A histidine on a helix, within reach of a binder lysine, phenylalanine and methionine, is the landmark of this site on a PIN domain-containing protein from Methylocystis. The binder is a helical minibinder of 73 residues. All structures and binding outcomes here are computed predictions rather than measurements.

Target sequence: MLDTNISSFIIRKASEPLKRHLEKTPPADLSVSVLTEAELRFGVAKTAHATNLARLVENFLSHVAILPWTSEAAAEYALLRCDPAAKGLSLTNMDMLIAAHARAAGAVLVTNDAALLKLAPIMKVVDWTRDS

Starting binder: MSGEEREERERKVRRFPYMISDEYYDLIDLFNRVAAALGLSEERDSALDARFYDEVIEGRFDEARRVIREAAA

Predicted complex (target, then binder):
């Protein structure tokens, strides 16, 4: 599952490490949360003269599975918000919702956010902006 | 999976490498620089924007370059 920041990098310009990881991944295995879709669509709606950005966002979204929010994701969010491993991290509510969605879907969360990467003890999380 | 869903998925697989290619990104950057240099805006020049983005998104990079050259002429 690609987070919103990684998705934005793909839309604007993927780094060489990110391209290498994407090239090795079957396109059918690429997903985003519906919450990432919401954030990308908000980024378009709030931007003046966003017709070109809207085209790029729609192109990206057409290439990934958009996973709907579920009761399982809501249960994972409640567990994650109470987990001691998440305490003291600078995670927004949106970051916690997306991380919970990845856990519920059994997906690896792809992010470059240092706070989300610190969730590694309790979930599968990787930084595709780095080769390691 | 229906035949339409399979065909759409196969089309997406075929087009994904273009979306992350250096040529895709470089053409978008070049188009934006040419448009800025000419004082073009997507509000006033929407037909040009549509022609360019339709070609580049579909991976028709030679056609996308032609659009840029015609705009700069």
């Amino acid at each position: 599952m690609l987070d919103t920041n990684i998705s934005s990098f793909i839309i604007r310009k993927a780094s060489e490490p990110l391209k290498r990881h994407l090239e090795k991944t079957p396109p059918a295995d690429l997903s985003v949360s519906v919450l990432t879709e919401a954030e990308l669509r908000f980024g378009v709606a709030k931007t003046a003269h966003a017709t070109n950005l809207a085209r790029l966002v729609e192109n990206f979204l057409s290439h990934v599975a958009i996973l709907p929010w579920t009761s399982e994701a809501a249960a994972e969010y409640a567990l994650l918000r109470c987990d001691p491993a998440a305490k003291g991290l600078s995670l927004t509510n949106m970051d916690m919702l997306i991380a919970a969605h990845a856990r519920a879907a059994g997906a690896v969360l792809v992010t470059n956010d240092a706070a989300l990467l610190k969730l590694a003890p309790i979930m599968k999380v990787v930084d595709w902006t780095r080769d390691s | 999976m229906s035949g339409e869903e399979r065909e759409e998925r196969e089309r997406k697989v075929r087009r994904f490498p273009y979306m992350i290619s250096d040529e895709y990104y470089d053409l978008i950057d070049l188009f934006n620089r040419v448009a800025a240099a000419l004082g073009l805006s997507e509000e006033r020049d929407s037909a040009l924007d549509a022609r360019f983005y339709d070609e580049v998104i579909e991976g028709r990079f030679d056609e996308a370059r032609r659009v840029i050259r015609e705009a700069a002429a």

That histidine is the target's H63, and binder helix 1 lies against it and nearby L22 and P27. Helix 2 reaches the target's stretch from I10 to K19, while helix 3 follows the one from H49 to N59. Each trial makes replacements in the current lead, which at first is the starting binder.

## Trial 1: F16N

Binder F16, on helix 1, nestles among target L22, P27, L30 and H63. What does F16N do?

Result: The variant ranks lower. It has no reliable modelled pose, but a small polar amide probably cannot fill this largely hydrophobic patch as the ring does.

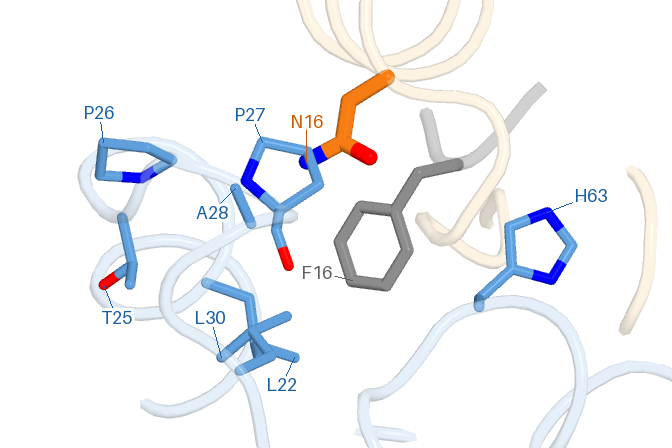
F16N laid onto the earlier pose, with the old side chain gray, the new one orange, and target residues including L22, P27, L30 and H63 blue. In every panel, a dashed line is a polar contact in that particular model; the description keeps to bonds found in a majority of the models.

## Trial 2: E42T+A50V+I57Y

On helix 3, E42 hydrogen-bonds to the backbone of target T51 and N52, A50 grazes target R55, and I57 rests against target R55 and N59. How does E42T+A50V+I57Y fare?

Result: It is predicted to bind worse, and its placement is uncertain. Threonine may be too short to reach that backbone, though any of the replacements could be responsible.

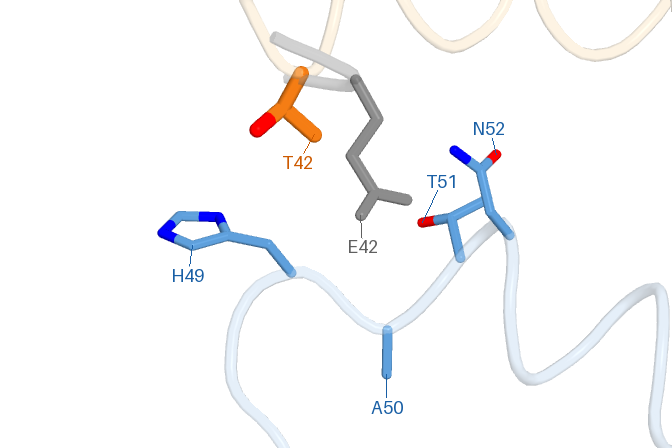
E42T laid onto the earlier pose, near target H49, T51 and N52.

## Trial 3: R9K+D22Y+D49E

Binder R9 touches target A28, D22 forms a salt bridge with target K19 while sitting near the target's like-charged E16, and D49 hydrogen-bonds to target N52. What follows from R9K+D22Y+D49E, one replacement per helix?

Result: Predicted affinity decreases, with no dependable pose to inspect. Losing the salt bridge is a plausible cause that this combination cannot isolate.

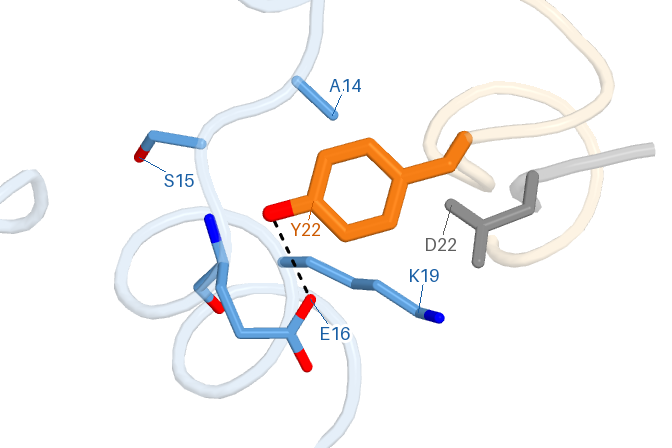
D22Y beside target E16 and K19.

## Trial 4: V13A

On helix 1, V13 leans on target P27. What happens when V13A trims it to a methyl group?

Result: This is a better predicted binder and becomes the current lead. A13 has no steady target contact, and binder Y25 stops touching target K19. These contacts do not explain the gain; alanine's preference for helices may contribute.

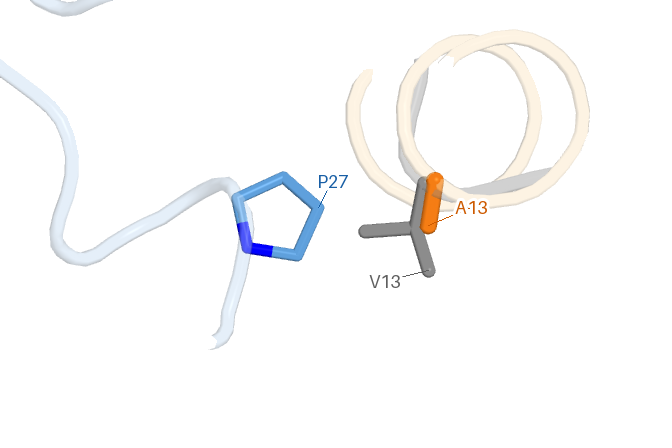
V13A beside target P27.

## Trial 5: Y25F

Y25, on helix 2, hydrogen-bonds to the backbone of target I10 and A14 and lies against target R12, K13 and A14. What if Y25F removes just its hydroxyl?

Result: Predicted affinity decreases sharply, and no clear pose emerges. Since the ring remains, the hydroxyl's hydrogen bonding is the likely loss.

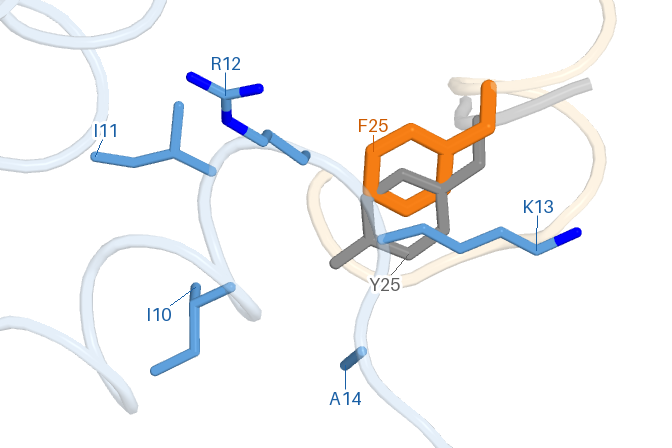
Y25F beside target I10 through A14.

## Trial 6: Y25A

The same tyrosine spans target I10 to A14. How does the much smaller side chain of Y25A suit this spot?

Result: The design ranks far lower and cannot be placed reliably. Alanine presumably supplies neither the ring's surface nor its reach to the target backbone.

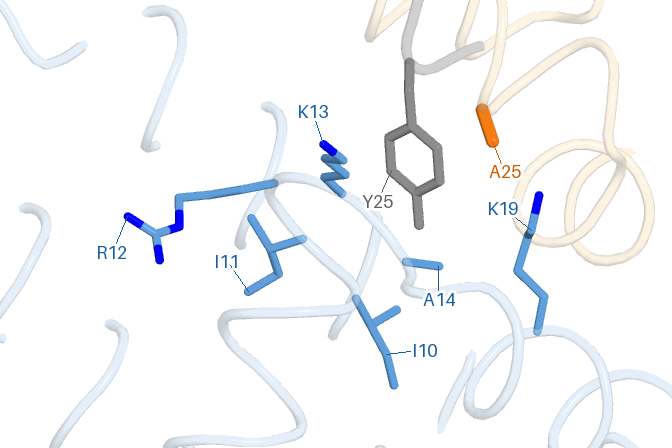
Y25A near target I10 through A14 and K19.

## Trial 7: Y25I

Y25I puts a branched hydrocarbon where the ring meets target R12, K13 and A14. Which way does the prediction move?

Result: This is a far poorer predicted binder, with an unsettled pose. Hydrophobic bulk alone seems insufficient against a stretch offering polar backbone groups.

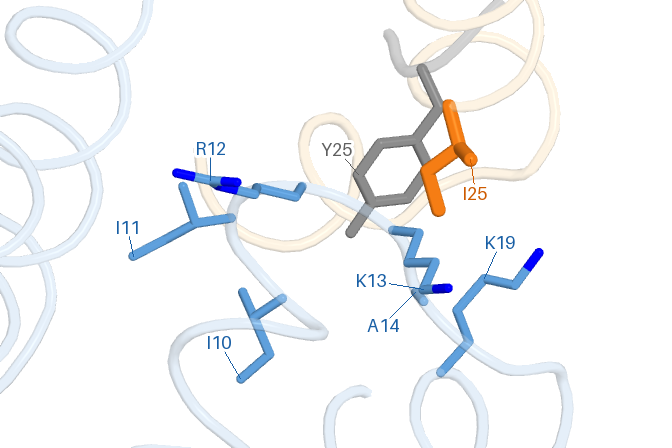
Y25I near target I10 through A14 and K19.

## Trial 8: D22E+E42R+E43Q

Binder D22 pairs with target K19, E42 touches target H49 and hydrogen-bonds to T51 and N52, and binder E43 hydrogen-bonds to H49. What comes of D22E+E42R+E43Q?

Result: It is predicted to bind far worse, and its new contacts cannot be trusted. The charge reversal at position 42 is the most drastic change chemically, but its share of the loss is unknown.

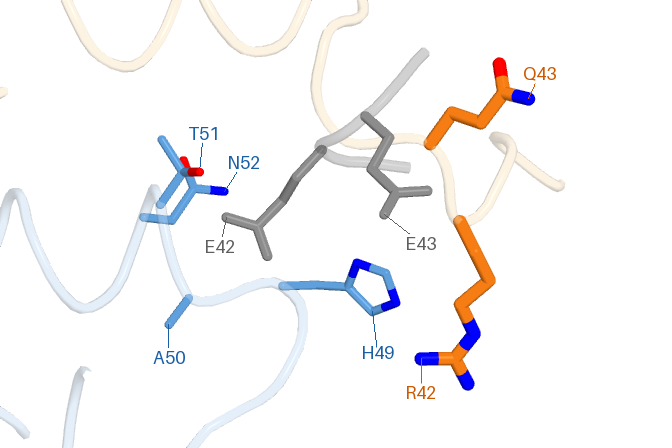
E42R and E43Q laid onto the earlier pose, near target H49, T51 and N52.

## Trial 9: A13S

Binder A13 sits near target P27 without holding a contact. What does the added hydroxyl of A13S do?

Result: The variant ranks far lower. S13 holds no contact either. Binder F16 leaves target P27 and D49 loses its packing against target N52, despite gains that include a salt bridge from binder D54 to target R55. Serine, like valine, favors helices less than alanine, which might unsettle helix 1, though the size of the drop is unexplained.

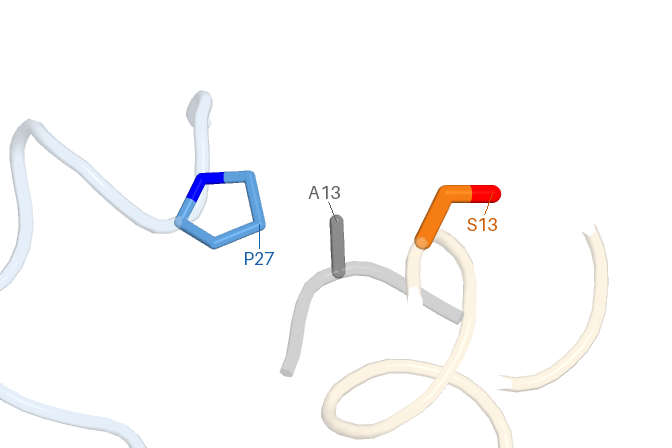
A13S beside target P27.

## Trial 10: Y25K

Binder Y25 bonds to the target backbone alongside target R12 and K13. How does Y25K, a flexible, charged hydrogen-bond donor, compare?

Result: Predicted affinity decreases steeply, leaving no credible pose. The neighboring positive charges may repel lysine, but the simplest reading of all four replacements is that this spot needs a hydroxyl held out by a rigid ring.

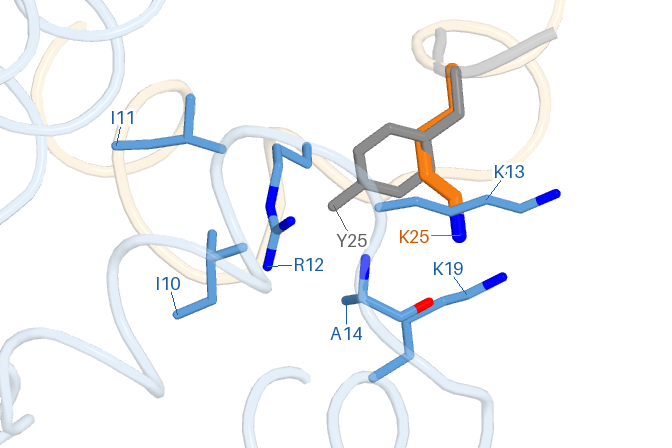
Y25K laid onto the earlier pose, near target I10 through A14 and K19.

## Trial 11: R15Y

In the current lead, R15 on helix 1 lies against target H63. What happens with the aromatic ring of R15Y?

Result: The design is predicted to bind far worse. Y15 only brushes target P27. On helix 3, D45 gains a hydrogen bond to target T51, but E42 and E43 lose theirs to the target's T51 backbone and H49. The ring may fit poorly beside H63 and shift the binder.

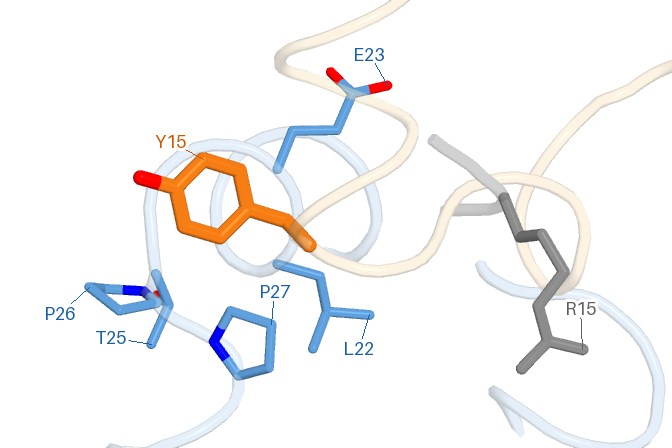
R15Y near target L22, E23 and P27, with the old binder laid onto the new pose.

## Trial 12: P17Y

P17, on helix 1, makes no lasting contact with the target. What does P17Y change?

Result: Predicted affinity increases greatly, and P17Y joins V13A in the current lead. Y17 settles against target P27, binder K12 meets target H63, and Y25 regains target K19. Aromatic rings often stack well on proline, and removing the binder's own proline may also relax its helix. E42 and E43 lose the same hydrogen bonds as in trial 11, so those losses alone are unlikely to explain that drop.

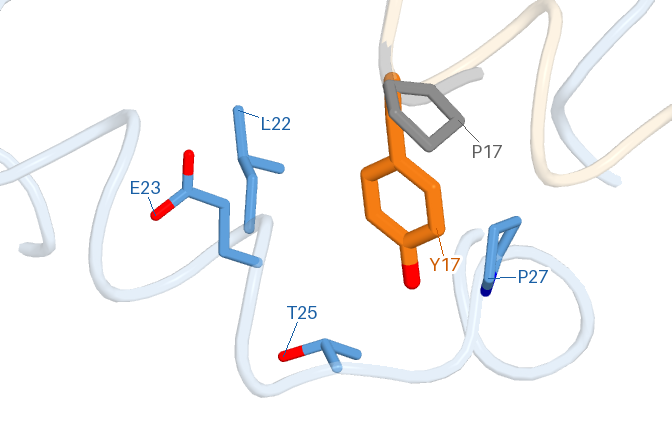
P17Y near target L22, E23, T25 and P27.

## Trial 13: R15Q+R44E+D49F

Binder R15 now hydrogen-bonds to target N59. On helix 3, R44 has no regular target partner, while D49 touches and hydrogen-bonds to target N52. Where does R15Q+R44E+D49F rank?

Result: It ranks higher, and all three replacements enter the current lead. F49 lies against target N52 and R55, Q15 skims target H63, and E44 stays unengaged. Binder E42 and D45 gain hydrogen bonds to target H49 and N52 respectively, while binder Y24 and I57 lose contact with target N59. The broad face of F49 may help, but no replacement can be credited alone.

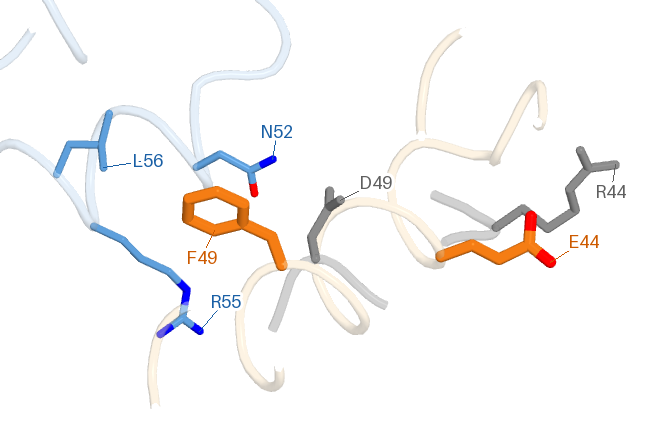
D49F and R44E with target N52, R55 and L56.

## Trial 14: D45P

D45, on helix 3, now hydrogen-bonds to target N52. What is the effect of D45P?

Result: The variant is a far poorer predicted binder, with no well-defined pose. Proline lacks the carboxylate and probably distorts the helix as well.

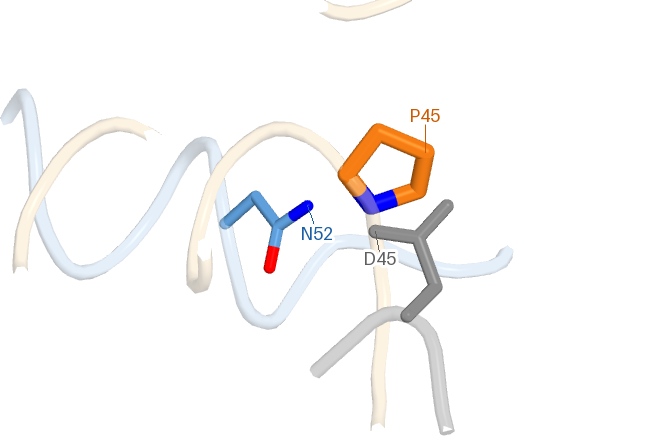
D45P laid onto the earlier pose, beside target N52.

## Trial 15: R9Y

R9, on helix 1, no longer touches the target consistently. What does R9Y bring?

Result: Predicted affinity is about the same, and the current lead stays. Y9 rests on target A28 and binder Q15 sits more firmly against target H63, but these contacts apparently add little.

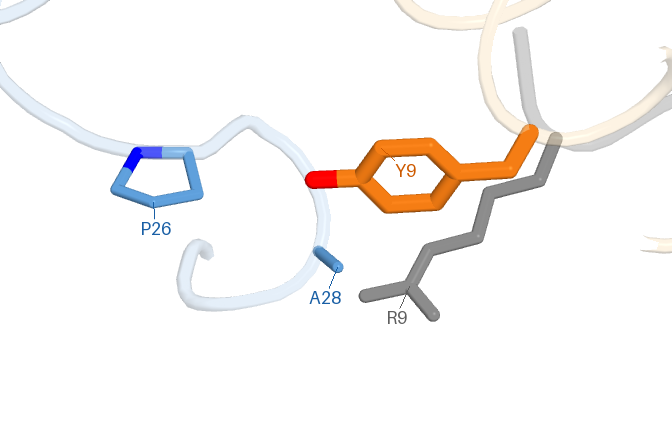
R9Y near target P26 and A28.

## Trial 16: I28A

I28, on helix 2, makes only glancing contact with target L56. What happens when I28A shortens it?

Result: It is predicted to bind worse. The alanine makes no steady target contact. Binder Q15 and Y17 gain hydrogen bonds, but Y25 loses its bond to the target's I10 backbone and its contacts with target R12 and K19. I28 may therefore help hold Y25 in position.

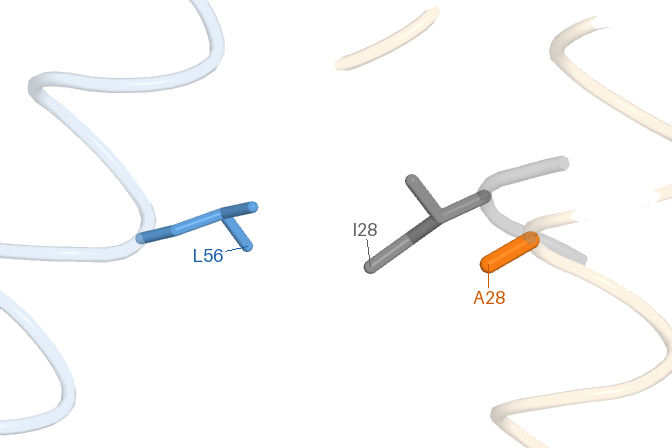
I28A beside target L56.

## Trial 17: R9E

Binder R9 still lacks a steady partner on the target. What does reversing its charge with R9E do?

Result: The ranking is essentially unchanged, and the replacement is not kept. E9 just grazes target A28, consistent with a tolerant position at the rim.

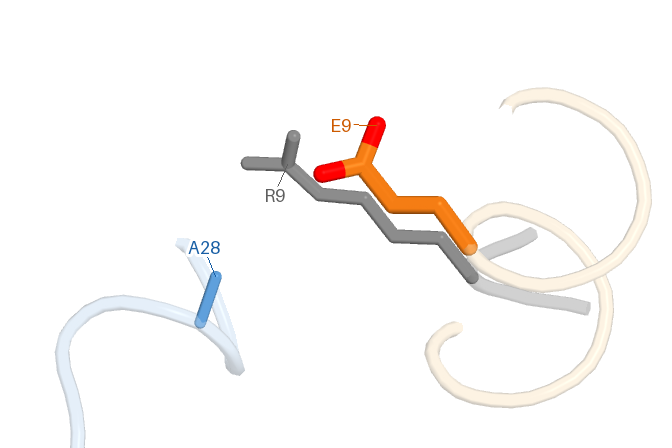
R9E beside target A28.

## What the target wants

The best design overall carries V13A+R15Q+P17Y+R44E+D49F. It is predicted to bind far better than the start, and its interface is modelled with confidence.

Final binder: MSGEEREERERKARQFYYMISDEYYDLIDLFNRVAAALGLSEEEDSALFARFYDEVIEGRFDEARRVIREAAA

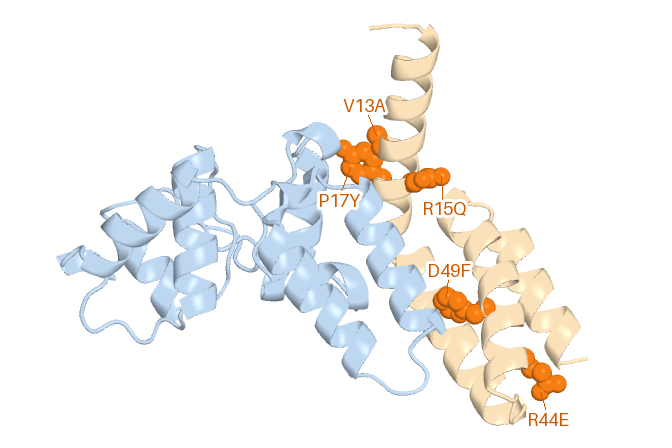
The final complex, with the target pale blue, the binder pale orange and side chains that differ from the start as orange spheres.

The predictions most clearly favor tyrosine at binder position 25, for hydrogen bonds to the backbone of target I10 and A14. On helix 1 they favor aromatic rings at 16 and 17 around target P27, and alanine at 13, which touches P27 in the final complex. Binder M19 and I20 extend this hydrophobic face toward target H63 and L22, though neither is varied.

On helix 3, the favored design sets F49 against target N52 and R55, and the unvaried Y53 against target R55, L56 and N59. Acidic binder residues D22, E42 and D45 pair with target K19, H49 and N52 respectively, although the evidence for positions 22, 42 and 49 comes only from combined replacements.

The predictions disfavor every tested substitute for binder Y25, as well as asparagine at 16, serine at 13, tyrosine at 15, proline at 45 and alanine at 28. Position 9 accepts quite different side chains, but positions 13 and 28 show that a residue with little target contact can still matter to predicted binding.